The target is a bacterial sensory transduction regulator: MPSWYELREHARTQYELDRTEDDWFSLLWTYESGRTQQIVVTRYESFDQEWVEFRSFVCKEADMNPRVALRRNADLGLGALALDEDGDYALIHRAPLATMDQDEFALPLRALATIADQMEIQQTARDEF

The starting design is a 71-residue minibinder: MLTAAELIARDDEDLSDEELEALIAILEAELERMKAERRRRGGGGSSEEDQKAYRRVPFRIAKARNRLRKR

The site consists mostly of the target's strands. Its Trp24, Val40 and Phe57 offer a nonpolar surface, accompanied by many acids, including Asp18, Glu53, Asp84, Asp86 and Asp88. The binder engages mainly through helix 3, with some help from helix 2. All structures and binding outcomes here are computed predictions rather than measurements.

## Variant 1: positions 60, 63 and 69

Changing arginine 60 to histidine, lysine 63 to arginine and arginine 69 to alanine yields a binder predicted to grip less firmly than the start. On helix 3, His60 keeps a hydrogen bond to target Asp86 but loses the salt bridge. Arg63 retains target Asp88, loses Asp84 and approaches the like-charged Lys60, while Ala69 gives up target Leu28 and Thr36. Any of these could contribute.

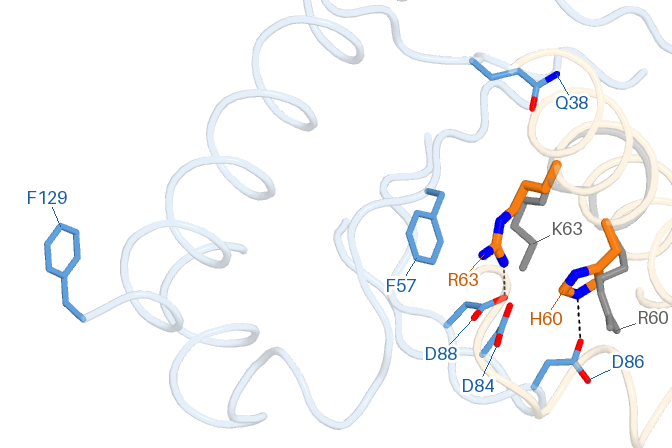
Lysine 63 to arginine and arginine 60 to histidine, with old side chains gray, new ones orange and target residues, including Asp84, Asp86 and Asp88, blue. Throughout, dashed lines are the polar contacts of just the one model drawn; the text counts only contacts that most of the models share.

## Variant 2: positions 35 and 55

What lysine 35 to alanine and arginine 55 to tyrosine do to predicted binding is weaken it. The binder's Lys35, on helix 2, only grazes the target, but its Arg55, on helix 3, forms a salt bridge with target Glu53. Tyrosine still lies against target Tyr44, yet cannot replace that charge pair, which is the likelier cost.

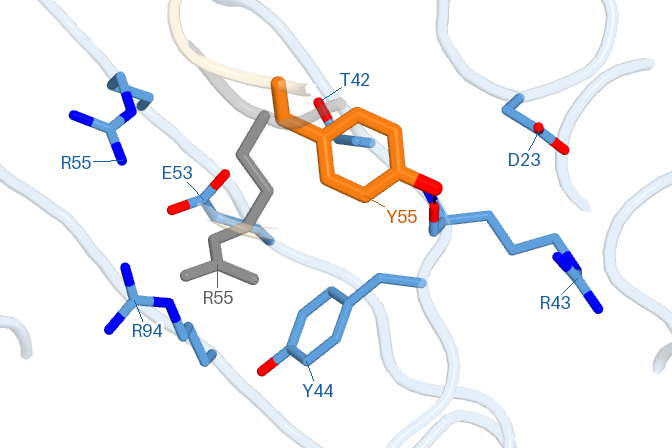
Arginine 55 to tyrosine, near target Thr42, Arg43, Tyr44 and Glu53.

## Variant 3: positions 62 and 67

For alanine 62 to leucine with arginine 67 to valine, modelled binding is lower. Binder position 67 makes no lasting contact either way. Leu62 loses alanine's backbone hydrogen bond to target Gln38, and nearby binder Arg65 and Asn66 lose contacts too, suggesting that the extra bulk unseats helix 3.

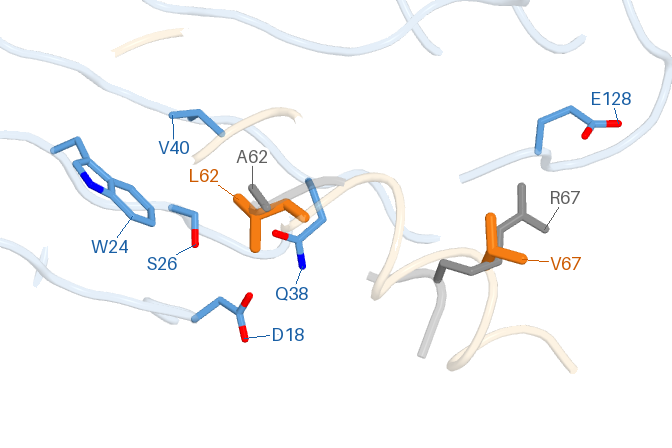
Alanine 62 to leucine and arginine 67 to valine, with target Trp24, Gln38 and Val40.

## Variant 4: positions 38 and 63

The binder bearing arginine 38 to proline and lysine 63 to arginine is expected to stick worse than the start. Pro38 removes a salt bridge to target Asp23 and may strain helix 2. Arg63 again loses target Asp84 and sits near the target's positive Lys60.

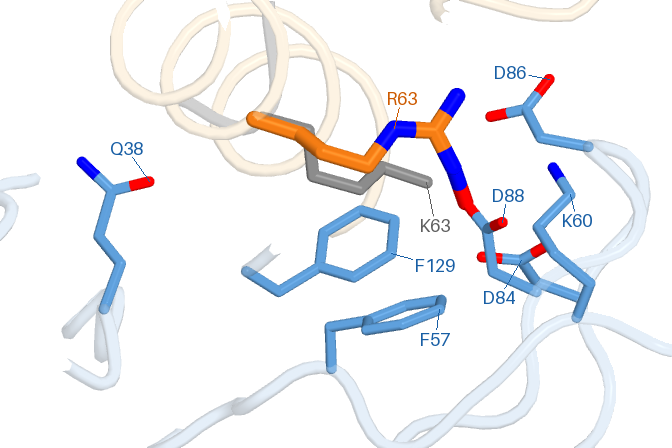
Lysine 63 to arginine, among target Lys60, Asp84, Asp88 and Phe129.

## Variant 5: positions 61 and 66

Isoleucine 61 to lysine plus asparagine 66 to arginine yields a far weaker predicted grip than the start. Originally, Ile61 rests on target Trp24 and Asn66 on target Gln38. The variant cannot be placed reliably, so its contacts are unknown, though swapping a nonpolar partner of that tryptophan for a charge is a plausible problem.

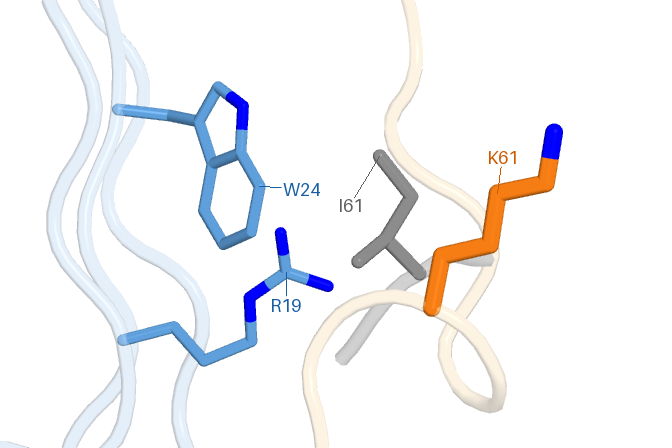
Isoleucine 61 to lysine, beside target Arg19 and Trp24.

## Variant 6: positions 43 and 56

The computed effect of glycine 43 to proline and arginine 56 to valine is to strengthen binding. Neither new residue holds a steady contact. The salt bridge from binder Arg56 to target Asp86 goes, while binder Lys52 gains one to target Glu85. Proline may stiffen its loop, but the contacts do not clearly explain the gain. Both changes carry forward into the best design so far.

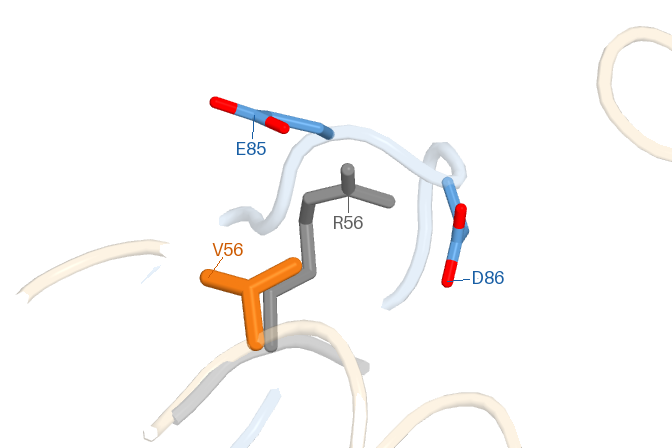
Arginine 56 to valine, near target Glu85 and Asp86.

## Variant 7: positions 59 and 62

For phenylalanine 59 to tyrosine with alanine 62 to histidine, predicted binding is far lower than for variant 6. Binder Phe59 nestles among target Val40, Phe57 and Ala90, and Ala62 lies close enough for its backbone to bond with target Gln38. No dependable complex emerges for the variant. Crowding at position 62 would fit the leucine result, but the changes are not separated.

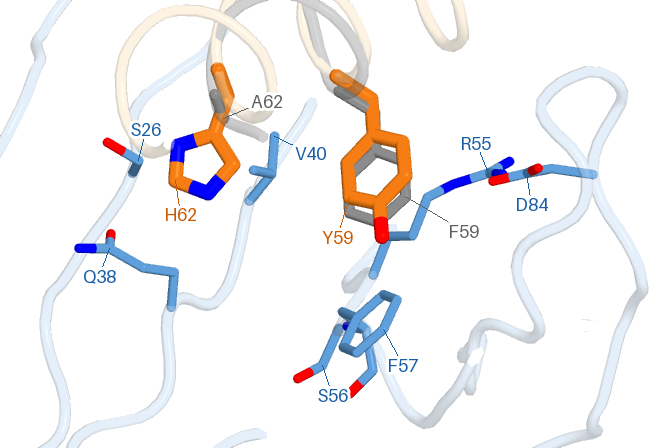
Phenylalanine 59 to tyrosine and alanine 62 to histidine, with target Gln38, Val40 and Phe57.

## Variant 8: positions 11, 51 and 55

The binder bearing aspartate 11 to asparagine, glutamine 51 to tyrosine and arginine 55 to valine is predicted to stick far worse than variant 6. It removes the charges that pair with target Lys60 and Glu53, along with the glutamine that bonds to the backbone of target Glu45. Its placement is too uncertain to say which matters most.

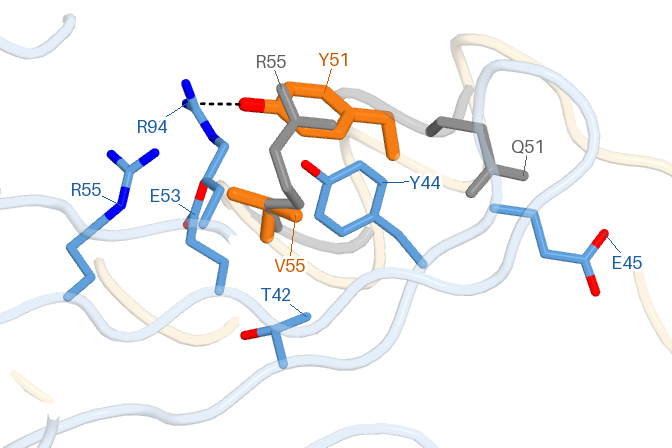
Arginine 55 to valine and glutamine 51 to tyrosine, near target Tyr44, Glu45 and Glu53.

## Variant 9: position 65

Arginine 65 to tyrosine yields a binder modelled to grip more firmly than variant 6. The arginine, late in helix 3, pairs with target Asp18 but also sits near the positive target Arg19. Tyrosine lies against both, and binder Arg69 takes over the salt bridge. The benefit probably comes from replacing repulsion with packing while keeping the acid paired. This change is retained.

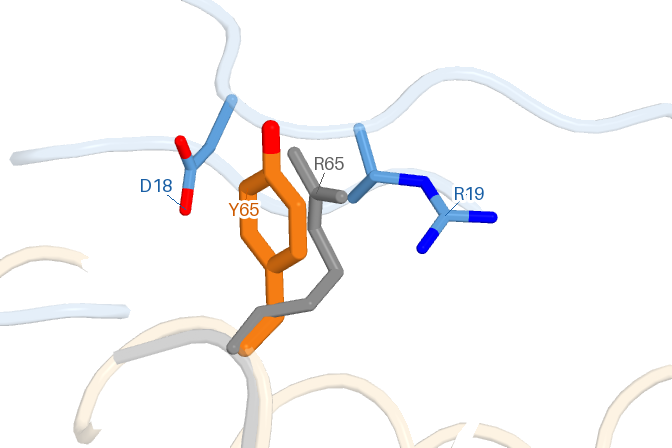
Arginine 65 to tyrosine, beside target Asp18 and Arg19.

## Variant 10: positions 58 and 59

Proline 58 to tyrosine and phenylalanine 59 to tryptophan leave predicted binding about where variant 9 has it. Tyr58 keeps target Trp24 and reaches Val40 and Thr42, while Trp59 adds a hydrogen bond to target Asp84. Losses elsewhere, including binder Arg55 against target Tyr44, may offset these additions. Variant 9 remains the best design so far.

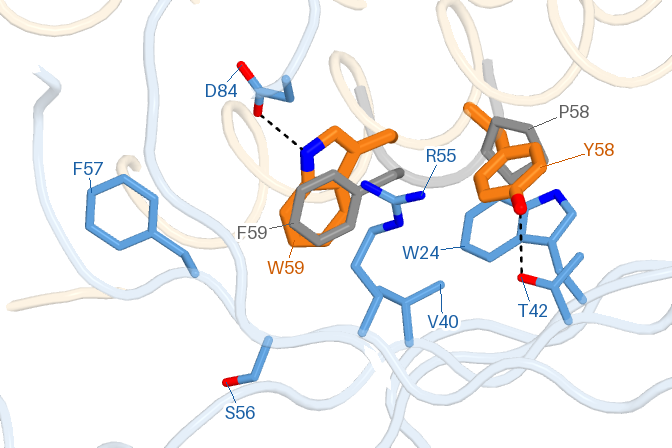
Phenylalanine 59 to tryptophan and proline 58 to tyrosine, with target Trp24, Thr42, Phe57 and Asp84.

## Variant 11: positions 38, 48 and 63

For arginine 38 to tyrosine, glutamate 48 to leucine and lysine 63 to histidine, computed binding is far lower. In variant 9, Arg38 pairs with target Asp23, Glu48 bonds to target Ser46, and Lys63 bridges target Asp84, Asp86 and Asp88. The new arrangement is unresolved, but largely neutral replacements would presumably serve those acids poorly.

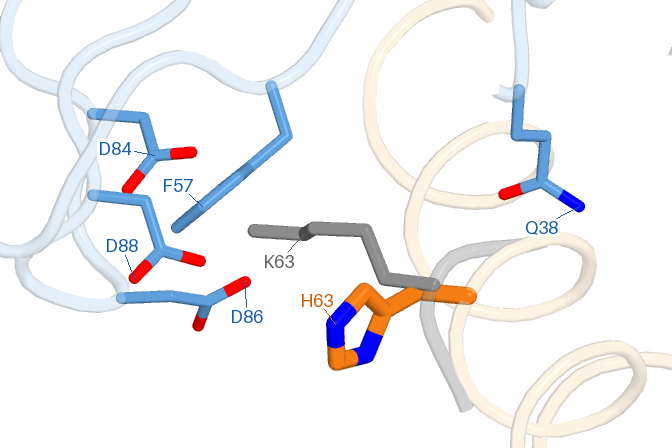
Lysine 63 to histidine, near target Asp84, Asp86 and Asp88.

## Variant 12: position 48

The binder bearing glutamate 48 to arginine is expected to stick worse than variant 9. Glutamate, early in helix 3, hydrogen bonds to target Ser46, whereas arginine finds no stable partner. That lost bond is the simplest explanation, and even an acidic target need not reward added positive charge.

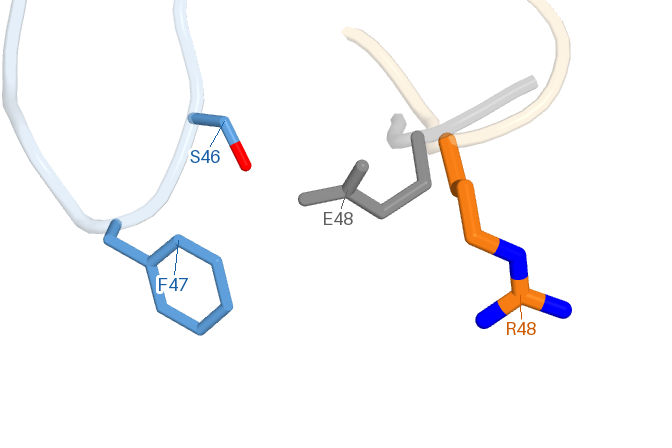
Glutamate 48 to arginine, beside target Ser46 and Phe47.

## Variant 13: positions 51 and 55

Glutamine 51 to histidine with arginine 55 to leucine yields a far looser predicted grip than variant 9. His51 loses glutamine's hold on target Glu45. Leu55 still touches target Tyr44 and Glu53 but cannot form the salt bridge, suggesting that packing alone is insufficient here.

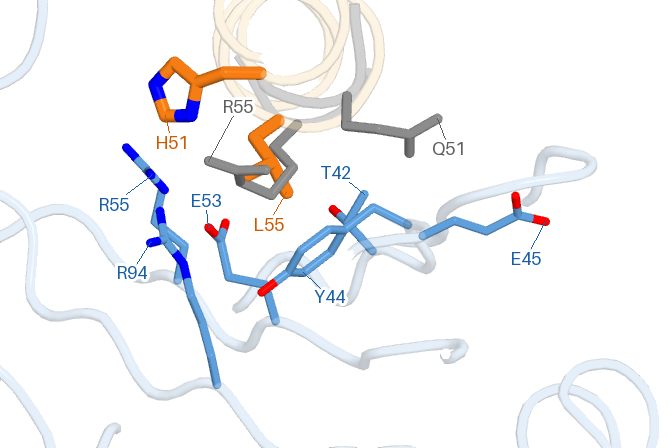
Arginine 55 to leucine and glutamine 51 to histidine, with target Tyr44, Glu45 and Glu53.

## Variant 14: positions 55 and 65

What arginine 55 to leucine and tyrosine 65 to glutamate do to modelled binding is weaken it greatly relative to variant 9. Leu55 again forfeits the salt bridge to target Glu53. Glu65 pairs with target Arg19 but faces the like charge of target Asp18, mirroring the conflict arginine has at this position.

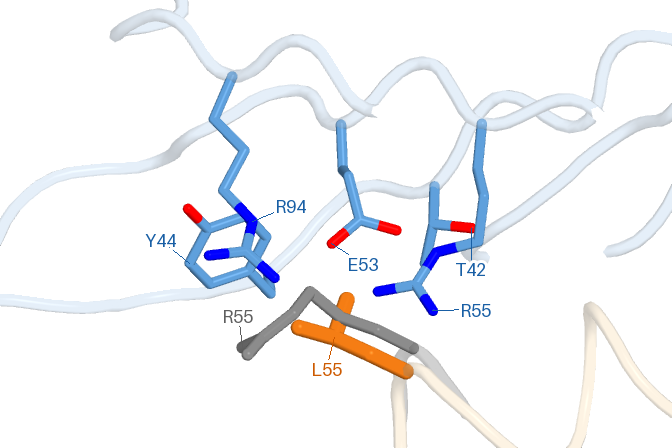
Arginine 55 to leucine, near target Thr42, Tyr44 and Glu53.

## Variant 15: positions 28, 56 and 59

For glutamate 28 to aspartate, valine 56 to arginine and phenylalanine 59 to tryptophan, predicted binding is higher than for variant 9. Asp28 preserves helix 2's salt bridge to target Arg19. The restored Arg56 now pairs with target Glu85, instead of its starting partner Asp86. Trp59 keeps phenylalanine's packing and, having a ring NH to donate, adds a hydrogen bond to target Asp84. Binder Leu31 also settles against target Glu21 and Trp24. No single change can take the credit, and all three carry forward.

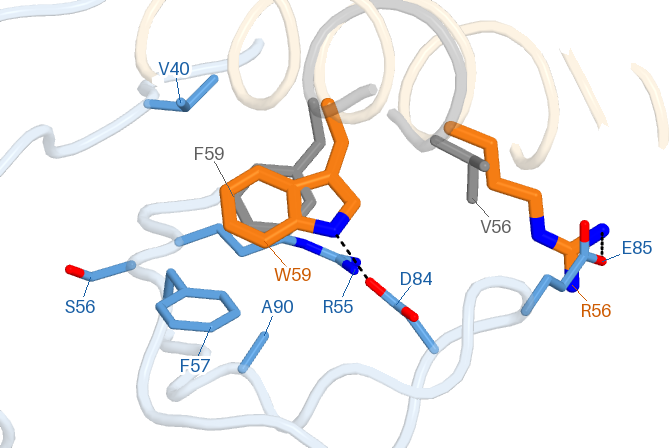
Phenylalanine 59 to tryptophan and valine 56 to arginine, with target Val40, Phe57, Asp84 and Glu85.

## Variant 16: positions 63 and 69

The binder bearing lysine 63 to arginine and arginine 69 to valine is predicted to stick far worse than variant 15. Arg63 leans on target Phe57 and abandons lysine's salt bridges to target Asp84, Asp86 and Asp88. Val69 loses target Asp18 and Leu28. Both losses likely matter, and keeping the charge at position 63 does not preserve its contacts.

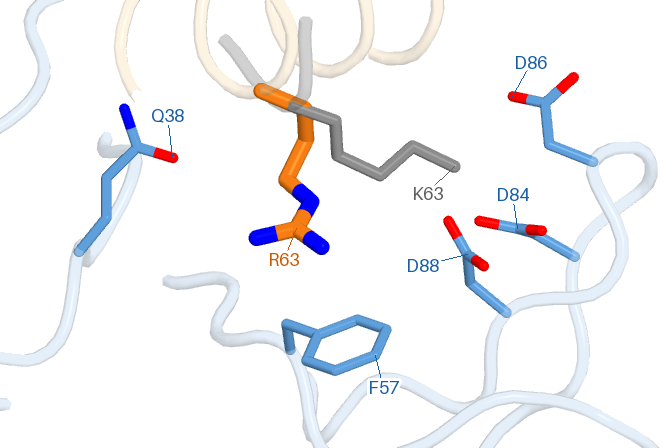
Lysine 63 to arginine, among target Phe57, Asp84, Asp86 and Asp88.

## Variant 17: positions 55 and 65

Applied to variant 15, arginine 55 to leucine and tyrosine 65 to glutamate yield a binder computed to grip less firmly. Leu55 lies on target Thr42 and Tyr44 with no bridge to Glu53, and Glu65 trades tyrosine's packing for attraction to target Arg19 and repulsion from target Asp18. The same chemistry as in variant 14 seems to apply, though the drop is smaller.

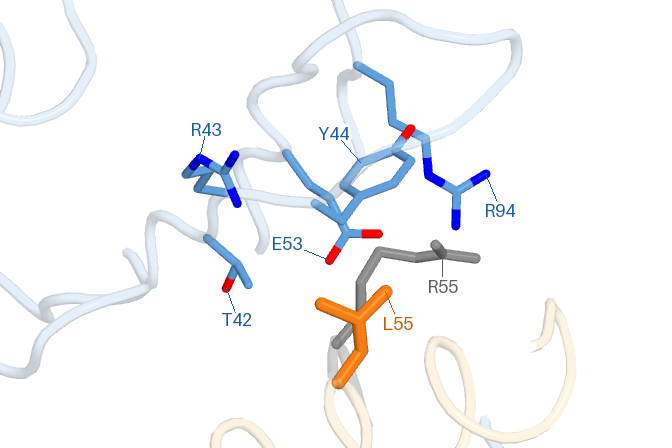
Arginine 55 to leucine, beside target Thr42, Tyr44 and Glu53.

## Variant 18: positions 58, 59 and 65

Proline 58 to valine, tryptophan 59 to tyrosine and tyrosine 65 to arginine leave expected binding about as it is. Val58 keeps target Trp24. Tyr59 stays on target Val40 and Phe57, hydrogen bonding to Thr42 and Glu53 instead of Asp84. Arg65 regains both its bridge to target Asp18 and its unfavorable neighbor, target Arg19. Gains and losses may cancel, and variant 15 stays the best design so far.

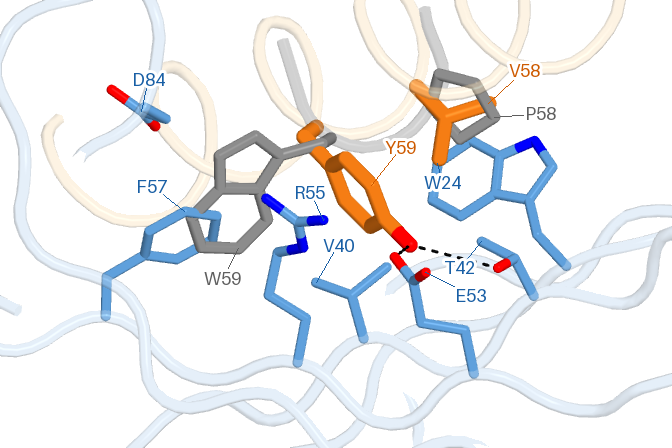
Tryptophan 59 to tyrosine and proline 58 to valine, with target Trp24, Thr42, Glu53 and Phe57.

## Variant 19: position 51

For glutamine 51 to histidine, predicted binding is lower than for variant 15. Histidine keeps both the packing and the backbone hydrogen bond at target Glu45, so the local contacts do not explain the drop. Binder Leu31 does lose target Glu21 and Trp24, which may reflect a shift in helix 2.

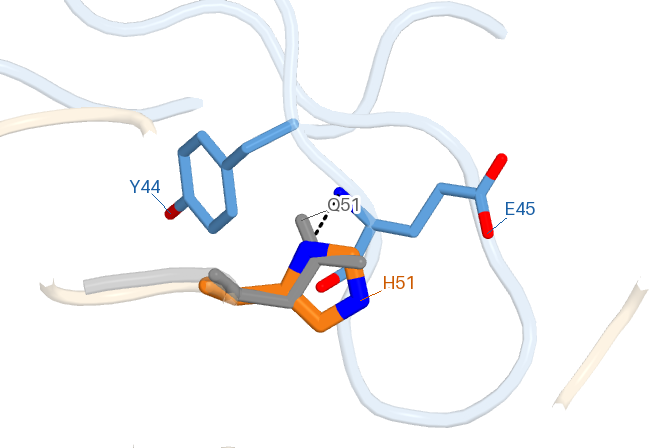
Glutamine 51 to histidine, beside target Tyr44 and Glu45.

## The overall best design

Variant 15 is the overall best, with far better predicted binding than the start. Its net changes are glutamate 28 to aspartate, glycine 43 to proline, phenylalanine 59 to tryptophan and arginine 65 to tyrosine.

Its sequence is: MLTAAELIARDDEDLSDEELEALIAILDAELERMKAERRRRGPGGSSEEDQKAYRRVPWRIAKAYNRLRKR

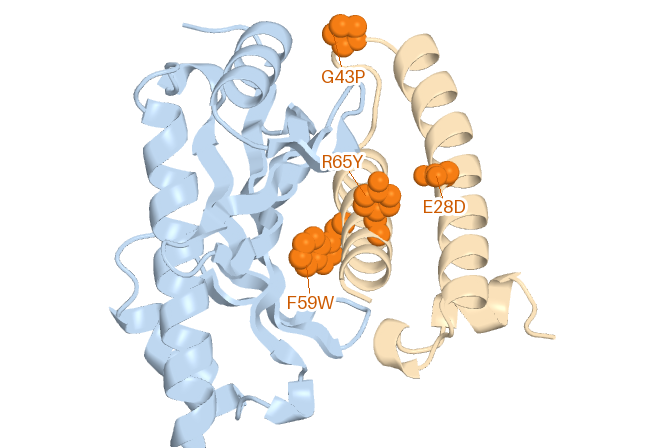
The whole final complex, with the target pale blue, the binder pale orange and side chains that differ from the start as orange spheres.

## What this target wants

The predictions favor an interface carried by helix 3, with a nonpolar center and well-placed charges. Binder position 59 suits an aromatic ring against target Val40 and Phe57. The best design uses tryptophan, although tyrosine is tolerated in one combination. Binder Pro58 and Ile61 cover target Trp24, with apparent latitude at 58, and a small Ala62 seems to let the helix sit close.

Single changes give the clearest evidence. They favor binder Tyr65 against the opposite charges of target Asp18 and Arg19, Glu48 at target Ser46, and Gln51 at target Glu45. Combined changes also point to keeping binder Arg55 for target Glu53, Lys63 for target Asp84, Asp86 and Asp88, Arg38 for target Asp23, and Arg69 for target Asp18.

With the caveat that these are tested only alongside other changes, the predictions argue against an uncharged residue at binder position 55, lysine at 61, bulk at 62, glutamate at 65, and replacing Lys63, even with arginine.